Client: The target is a STAS-like domain-containing protein from Eubacteriales, and the binder is a nanobody, a single antibody domain. The sequence may be only one domain of the full protein. Numbering simply runs along each chain as shown.

Target: MNRVTLKFNNTLTNLAGAEFGKEIYEEQVKGKLDLNKKFEIQFPDQVKIVASSFVNSFFADIVREIGLKGLEDRLVIISNNSKLHDSIIKKLQ

Starting nanobody: QVQLVESGGRLVQTGGSLRLSCAASGDTSGIGIMGWFRQAPGKEREFVAAITFGWTFIYYADSVAGRFTISRDNAKNTVALQMNSLKPEDTAIYYCAANDDPSSHTSGKYWGQGTQVTVSS

In silico complex, binder last:
């Protein structure tokens, strides 16, 4: 399975900050996905909002490796919260 | 005009598995999201799962997360719902739904006629 499930403190509902985004990518995602195939990133249920600072830093290395078009073609986001679509997609393009 | 046709509903035992399919036809070029709702007798219709076209987002209702999997086949304009670990409370008519706006997974613009899923004890 080409998926990572992000893990955060149960009380953390808003993801923000460039340093935090980079840290989560490096600790929970880097080296764990085959970026040449469709890959899945699941956000835990309590996450409601993801700020642009987090989105930009979290996806930065992936975009550098496969480009924004590669990300659009291969990324699958799994979430129980409908607000994440607007939170993430608007920040990526 | 978009037409949605569900298939695959049947009687299964508790703990069993079932796969539903929905085919979209007509003017499908504007569809941004497709998904499944269900309605049990005496209850309001509720969201189950949805998948967007374009940037891919997948949404699940809390009651089915981890047990159901939604997927799509863009070449066939179809979505599928794999339902595992079925419980009696999953018994419902399952409706395929579609919407133009990919940010609107809890509402449908186009609806199928529904397929009955019954989970027995």
């Amino acid at each position: 399975m080409n998926r990572v499930t992000l893990k955060f403190n149960n009380t953390l509902t808003n993801l923000a900050g460039a340093e935090f985004g980079k840290e989560i990518y490096e600790e929970q995602v880097k080296g764990k996905l085959d970026l040449n195939k469709k890959f899945e990133i699941q956000f835990p249920d309590q996450v409601k909002i993801v700020a642009s600072s987090f989105v930009n830093s979290f996806f930065a290395d992936i975009v550098r490796e496969i480009g924004l078009k590669g990300l659009e073609d291969r990324l699958v986001i799994i979430s129980n919260n409908s607000k994440l679509h607007d939170s993430i997609i608007k920040k990526l393009q | 005009q978009v037409q949605l046709v569900e298939s695959g509903g049947r009687l299964v035992q508790t703990g069993g598995s079932l796969r539903l399919s929905c085919a979209a036809s007509g003017d499908t070029s504007g569809i941004g999201i497709m998904g499944w709702f269900r309605q049990a007798p005496g209850k309001e219709r509720e969201f189950v799962a949805a998948i967007t076209f374009g940037w891919t987002f997948i949404y699940y209702a809390d009651s089915v997360a981890g047990r159901f999997t939604i997927s799509r086949d863009n070449a066939k304009n179809t979505v599928a719902l794999q339902m595992n670990s079925l419980k009696p409370e999953d018994t419902a008519i399952y409706y395929c739904a579609a919407n133009d706006d990919p940010s609107s997974h809890t509402s449908g613009k186009y609806w199928g006629q529904g397929t009955q899923v019954t989970v027995s004890s």

Where does the nanobody sit on the target?

Consultant: It covers a mostly greasy patch. Helix residues L68, L71, E72, I89 and L92 lie to one side, with the strand running from L75 to S79 in the middle and S82, L84 and H85 beyond it. The nanobody's CDR2 does most of the work. Binder W55 covers the leucines, E72 and I89, while F57 sits among I77, L84, H85, I88 and I89. T56 and I58 both touch V76, and their backbones hydrogen-bond to the target strand, T56 to I77 and I58 to I77 and S79. Y59 rests on S82. From CDR3, P102 touches H85 and H105 touches S82. One blemish is binder D62, which lies close to target D45, so two negative charges face each other.

Structures and binding effects here are all calculated, not measured, so whether any of these designs really binds is unknown.

Client: Trial 1 makes G54→V in CDR2. What does G54 touch, and what does the change do?

Consultant: G54 has no steady contact with the target. The change is predicted to be harmless, with no real gain, so the current lead stays as the starting design. V54 does reach target E72, but a greasy side chain against a charged one probably offers little.

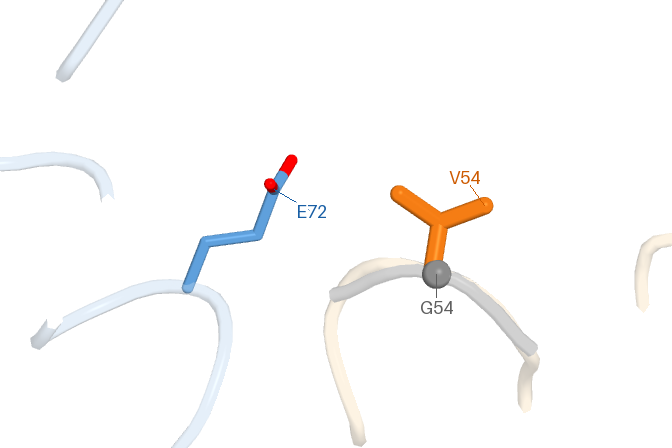
G54→V in close-up, with the old side chain gray, the new one orange and target residue E72 blue. Dashes in these pictures mark polar contacts in a single prediction; the text goes by what most predictions agree on, which may be fewer bonds.

Client: Trial 2 pairs Y59→L in CDR2 with H105→F in CDR3. Both old residues touch target S82. How does the pair fare?

Consultant: It is a much poorer predicted binder, and the lead is unchanged. The model doesn't settle on a pose that can be trusted, so new contacts can't be read. Both changes swap a side chain with a polar group for a purely greasy one near a serine, which may be part of the problem. The trial can't say which change matters more.

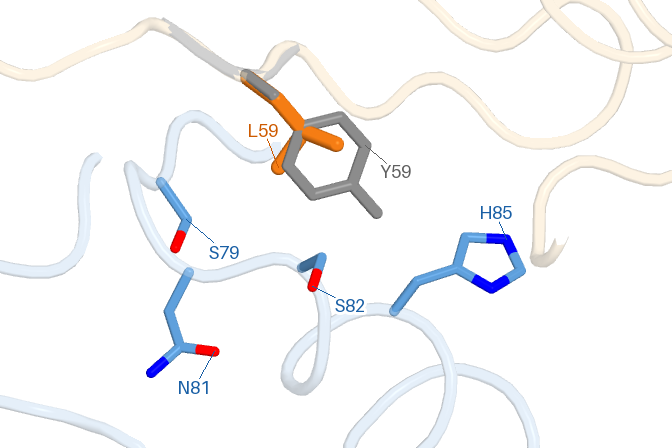
Y59→L, with the variant laid onto the earlier design's pose near target residues S79, N81, S82 and H85.

Client: Trial 3 is F57→T alone. F57 sits among target residues I77, L84, H85, I88 and I89. What happens with threonine there?

Consultant: Predicted affinity decreases sharply, and the change is not kept. No reliable placement emerges for T57. Threonine is smaller, more polar and has no ring, so it probably can't fill the greasy space that the phenylalanine occupies.

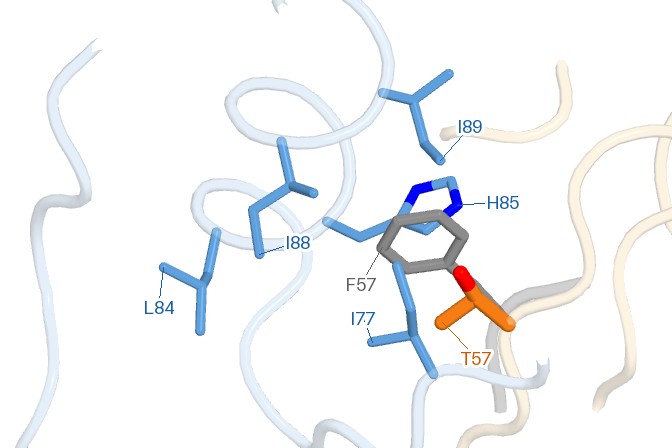
F57→T beside target residues I77, L84, H85, I88 and I89.

Client: Trial 4 is Y59→F, which only removes the tyrosine's hydroxyl. Y59 touches S82. Does the hydroxyl matter?

Consultant: Not noticeably: the variant scores level with the current lead, which stays as it was. F59 still touches S82 and also meets S79 and N80. The ring remains, so the likely reading is that the hydroxyl adds little to predicted binding.

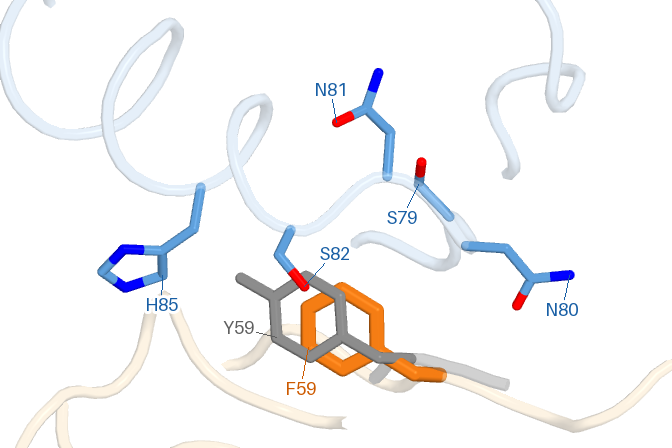
Y59→F near target residues S79, N80, N81, S82 and H85.

Client: Trial 5 brings back G54→V and adds T56→V. G54 has no steady contact, while T56 touches V76 and its backbone hydrogen-bonds to I77. What does the pair do?

Consultant: It is predicted to bind more weakly, by a plain margin, and is set aside. V56 keeps both the V76 contact and the backbone hydrogen bond, and V54 only grazes E72. The contacts don't explain the drop. G54→V alone is neutral in trial 1, but T56→V hasn't been tried alone, so the loss can't be pinned on either change.

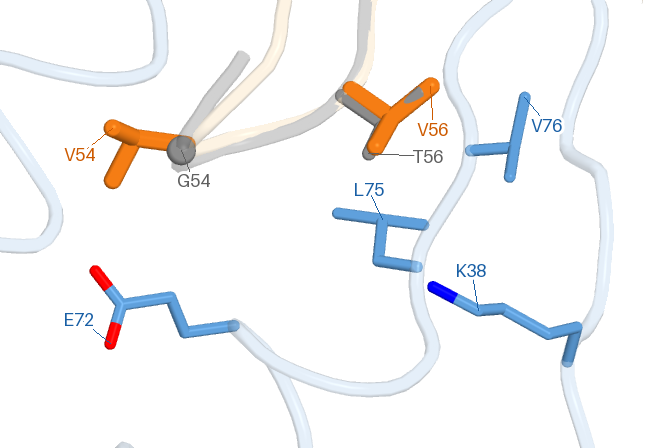
T56→V and G54→V near target residues K38, E72, L75 and V76.

Client: Trial 6 makes W55→G and F57→L together. W55 covers L68, L71, E72, L75, I89 and L92, and F57 fills the space around I77, L84 and H85. How does that score?

Consultant: Far below the current lead, so neither change is carried forward. The predicted pose is too uncertain to give new contacts. Glycine has no side chain to cover the leucines, which likely costs a great deal, though the share due to F57→L can't be separated here.

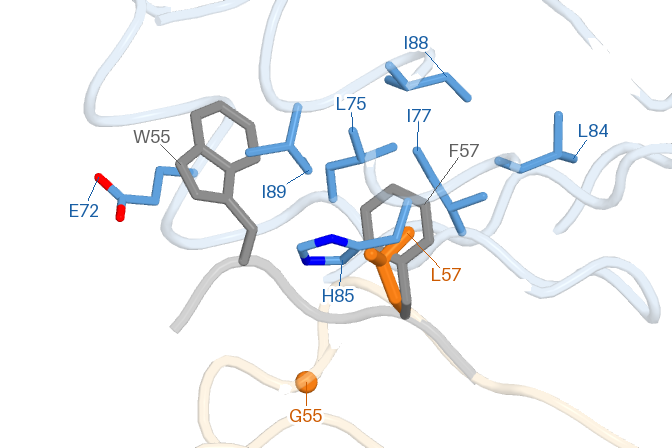
W55→G and F57→L, with the variant laid onto the earlier design's pose around target residues E72, L75, I77, L84, H85, I88 and I89.

Client: Trial 7 keeps a ring at position 57 with F57→Y, and adds P102→R in CDR3. F57 sits in the greasy space and P102 touches H85. What is the result?

Consultant: The pair is predicted to be very harmful, and the lead holds. Again the model commits to no dependable arrangement. Tyrosine brings a polar hydroxyl into greasy surroundings and arginine brings a positive charge towards H85. Either could hurt, and the trial doesn't tell them apart.

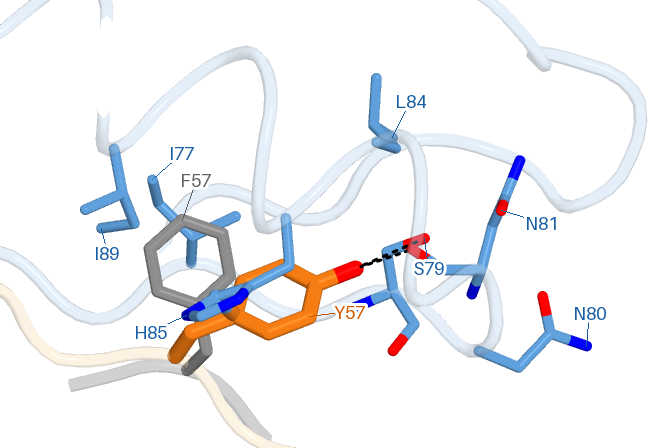
F57→Y near target residues I77, S79, N80, N81, L84, H85 and I89.

Client: Trial 8 makes T52→N and G54→D, both in CDR2. T52 only brushes H85, and G54 has no steady contact. Does the pair change much?

Consultant: Yes, predicted affinity decreases greatly, and the current lead remains. With no well-defined pose, the new contacts are unknown. One possible reason is charge: valine at 54 reached target E72 in trial 1, so an aspartate there may put two negative charges near each other. The part played by T52→N stays open.

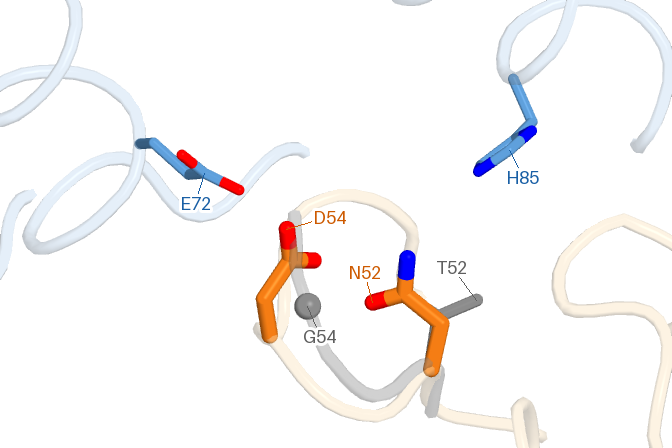
G54→D and T52→N, with the variant laid onto the earlier design's pose near target residues E72 and H85.

Client: Trial 9 combines I58→V with Y59→P. I58 touches V76 and its backbone hydrogen-bonds to I77 and S79; Y59 touches S82. What do the predictions say?

Consultant: The variant is a far poorer predicted binder and is dropped. Its pose can't be trusted in detail. Proline restricts the backbone right beside I58, whose own backbone pairs with the target strand, so it is the likelier culprit. That remains a guess, because I58→V came with it.

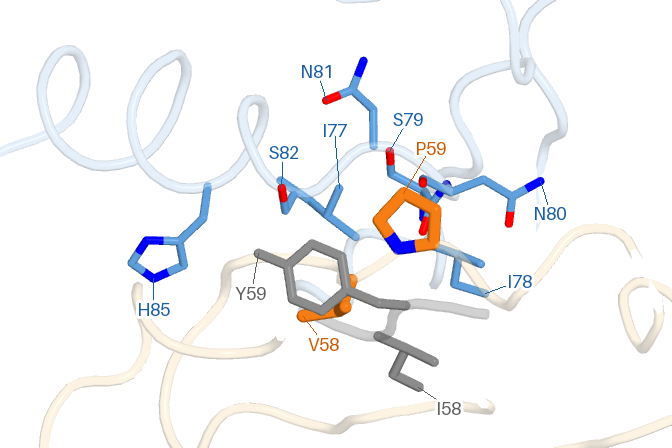
I58→V and Y59→P, with the variant laid onto the earlier design's pose around target residues I77, I78, S79, N80, N81, S82 and H85.

Client: Trial 10 pairs T56→V with Y59→T. T56 touches V76 and hydrogen-bonds to I77 through its backbone, and Y59 touches S82. What follows?

Consultant: This pair is predicted to bind more tightly, by a plain margin, and becomes the current lead with both changes kept. V56 holds the same contacts as T56. The side chain of T59 hydrogen-bonds to the backbone of S79 and touches N80 and S82. Nearby, W55 now also reaches Q93, and F57 reaches S79 and S82. A small, polar threonine seems to suit this polar edge, but the two changes were made together, so the credit is shared.

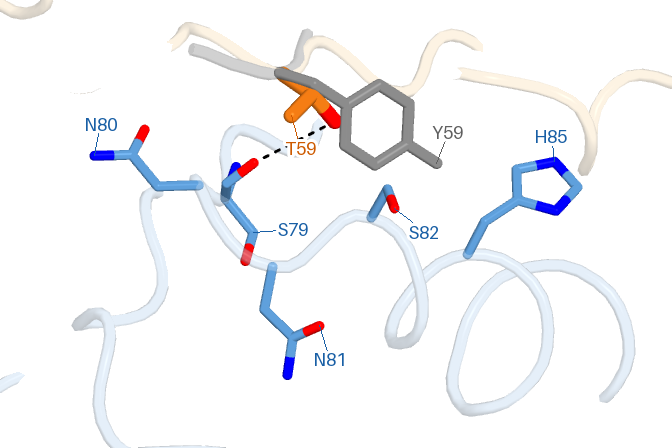
Y59→T near target residues S79, N80, N81, S82 and H85.

Client: Trial 11 makes I33→A in CDR1, on top of that lead. I33 has no steady contact with the target. Can a change there matter?

Consultant: It does here: predicted affinity increases by a large margin, and I33→A joins the lead. A33 doesn't touch the target either. The differences appear in CDR3, where S103 gains a hydrogen bond to K90 and H105 now touches H85. The smaller side chain may give the neighbouring loops room to settle differently, but the contacts don't show that directly.

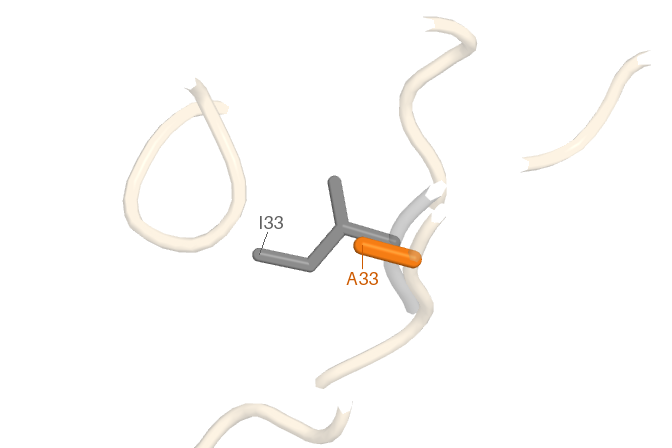
I33→A within the nanobody, where no target residue is close enough to be drawn.

Client: Trial 12 changes F57→Q and I58→F in the new lead. F57 now touches I77, S79, S82, L84, H85 and I89. I58 touches V76 and I78, with backbone hydrogen bonds to I77 and S79. What comes of it?

Consultant: The pair scores far below the lead and is rejected. The model can't place the altered loop with any certainty. Glutamine puts a polar group where the surroundings are largely greasy, a probable cost. Moving the ring one position along, to 58, doesn't make up for it.

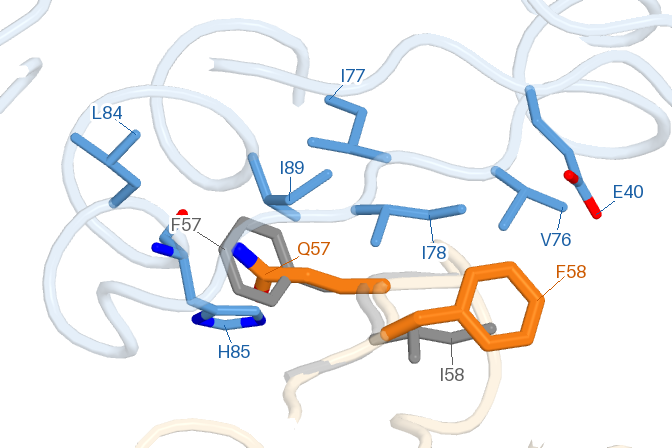
F57→Q and I58→F, with the variant laid onto the earlier design's pose near target residues E40, V76, I77, I78, L84, H85 and I89.

Client: Trial 13 makes W55→N and S103→Q. W55 covers L68, L71, L75, I89, L92 and Q93, and both touches and hydrogen-bonds to E72. S103 hydrogen-bonds to D86 and K90. How does the pair do?

Consultant: It is predicted to be severely harmful, so the lead stays put. No clear pose survives from which to read contacts. Asparagine is small and polar, a poor match for a cluster of leucines, and that probably weighs heavily. What S103→Q does by itself is unknown.

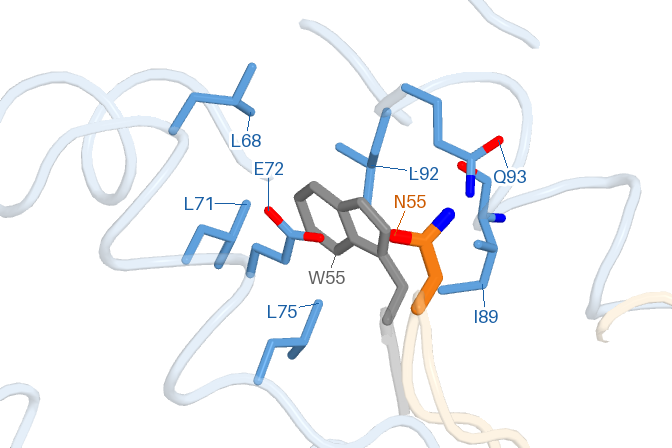
W55→N, with the variant laid onto the earlier design's pose around target residues L68, L71, E72, L75, I89, L92 and Q93.

Client: Trial 14 makes T52→V and P102→L. T52 brushes H85 and P102 rests on it. Does greasier chemistry help at this histidine?

Consultant: No, the pair is predicted to bind much more weakly and isn't kept. V52 makes a fuller contact with H85, but L102 has no steady contact at all. Elsewhere, F57 loses I89, T59 loses S82 and S103 loses its hydrogen bond to D86. One firmer contact apparently doesn't repay those losses, and which change causes them is unclear.

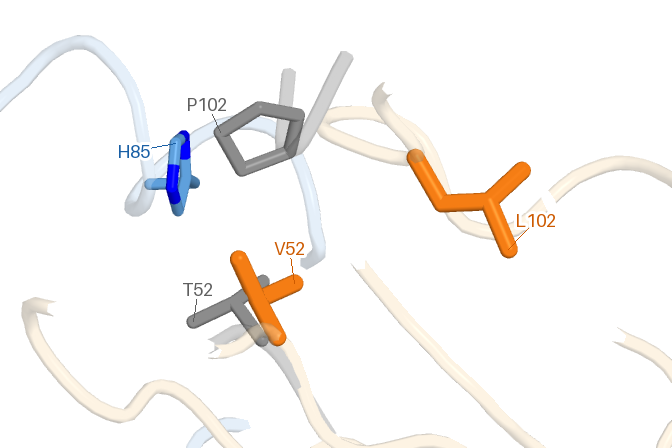
T52→V and P102→L beside target residue H85.

Client: Trial 15 tests W55→T alone, against the same leucines, E72, I89 and Q93. What does threonine do there?

Consultant: Predicted affinity falls steeply, and tryptophan stays. The modelled pose is too unsure to describe. With nothing else altered, the loss belongs to this position. Threonine is probably too small to cover the patch.

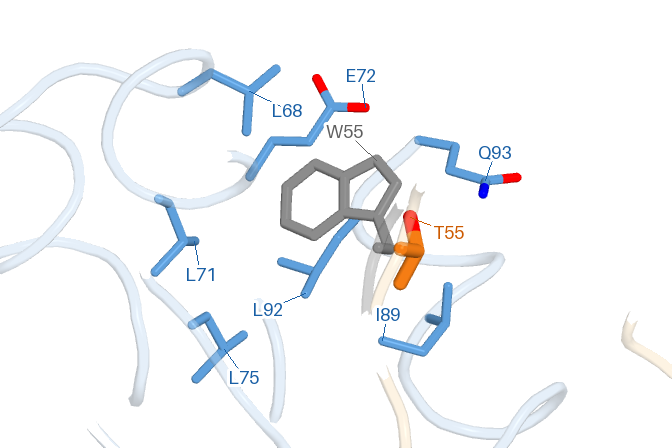
W55→T, with the variant laid onto the earlier design's pose around target residues L68, L71, E72, L75, I89, L92 and Q93.

Client: Trial 16 repeats W55→T and adds I58→T. I58 touches V76 and I78, and its backbone pairs with I77 and S79. Does the second change alter the picture?

Consultant: The double change is also a far poorer predicted binder, and the lead is untouched. Its interface can't be resolved with confidence. W55→T is enough to explain a large loss, so this says little about threonine at 58.

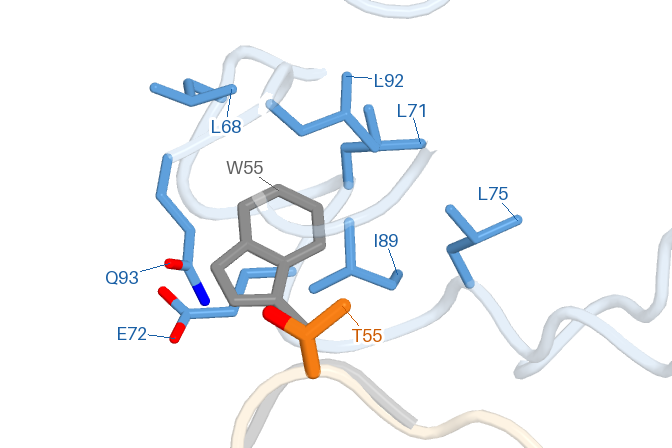
W55→T from the double change, with the variant laid onto the earlier design's pose near target residues L68, L71, E72, L75, I89, L92 and Q93.

Client: Trial 17 is F57→L alone, swapping one greasy side chain for another. F57 touches I77, S79, S82, L84, H85 and I89. Is greasiness enough?

Consultant: Apparently not, since the variant scores far below the lead and is not adopted. L57 keeps I77, S79, S82 and H85 but loses L84 and I89. Around it, W55 loses Q93, T59 loses S82 and binder Y60 loses I78. Leucine lacks the broad ring, which likely leaves the space less well filled.

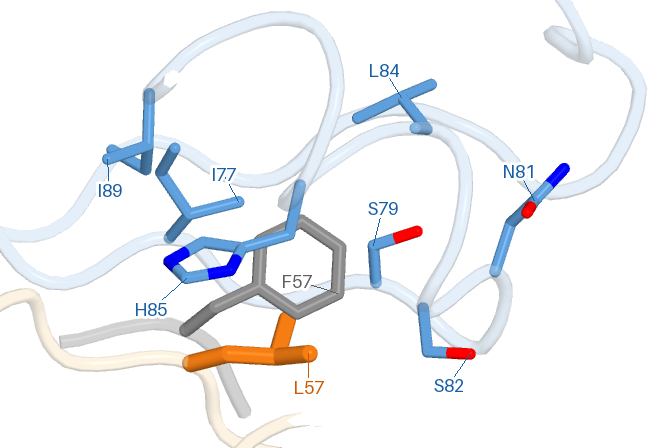
F57→L near target residues I77, S79, N81, S82, L84, H85 and I89.

Client: Trial 18 makes I58→M and S103→Y. I58 touches V76 and I78 and pairs through its backbone with I77 and S79, while S103 hydrogen-bonds to D86 and K90. What is the outcome?

Consultant: The pair is predicted to be strongly harmful, and neither change is kept. The model gives no firm view of the new contacts. Tyrosine is much bulkier than serine and may not fit the same spot, but I58→M could be equally to blame.

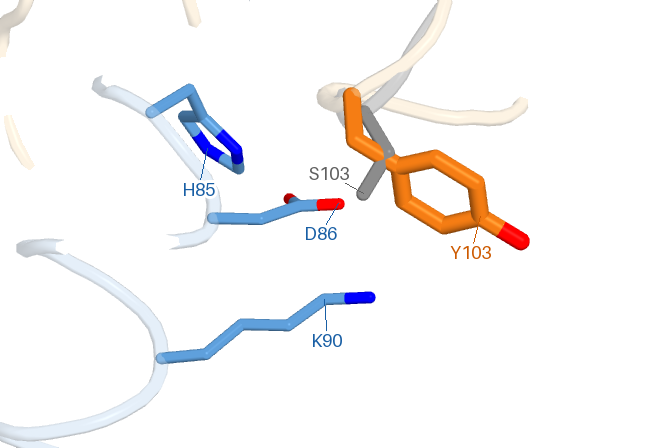
S103→Y, with the variant laid onto the earlier design's pose near target residues H85, D86 and K90.

Client: Which design stands as the best overall, then?

Consultant: The one from trial 11, which is the starting nanobody with T56→V, Y59→T and I33→A. It is predicted to bind far more tightly than the start, and its modelled interface is confident.

Best design: QVQLVESGGRLVQTGGSLRLSCAASGDTSGIGAMGWFRQAPGKEREFVAAITFGWVFITYADSVAGRFTISRDNAKNTVALQMNSLKPEDTAIYYCAANDDPSSHTSGKYWGQGTQVTVSS

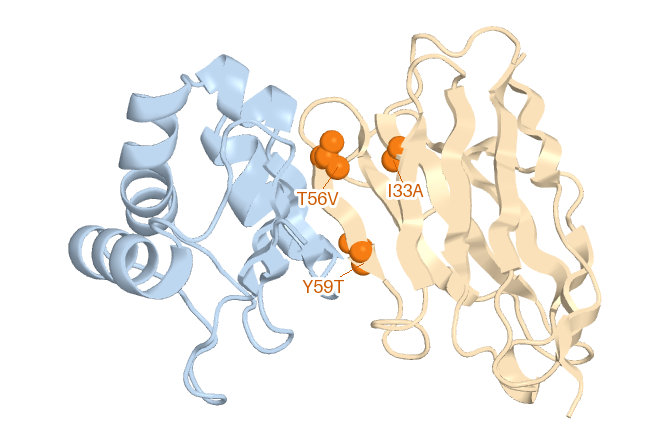
The whole complex, with the target pale blue, the nanobody pale orange and the side chains that differ from the start, at I33→A, T56→V and Y59→T, shown as orange spheres.

Client: What does this target want from a binder?

Consultant: The predictions favor two large aromatic anchors in CDR2. Position 55 wants tryptophan, broad enough to cover L68, L71, L75, I89 and L92 while hydrogen-bonding to E72. Threonine alone fails there, and glycine and asparagine fail in pairs. Position 57 wants phenylalanine. Threonine and leucine each fail alone, so neither small size nor greasiness without a ring is enough, and tyrosine and glutamine do badly in company.

Between and beside the anchors, the backbones at 56 and 58 pair with the target strand. Valine at 56 belongs to the best design but also to the weaker pair in trial 5, so its value depends on context or remains unsettled. Isoleucine at 58 is the safe choice, though every replacement there came with another change. At 59, phenylalanine matches tyrosine, and threonine looks promising beside S79, N80 and S82, though its gain is shared with valine at 56.

In CDR3, the predictions favor keeping P102 and H105 near H85, and S103 near D86 and K90, with the caution that these were only changed in pairs. At 54, valine alone is neutral, while aspartate near E72 is best avoided on present evidence. The nearness of D62 to target D45 is untested. Position 33 teaches a broader lesson: a residue that never touches the target can still shift the predicted result greatly, so a smaller side chain behind the loops is worth considering.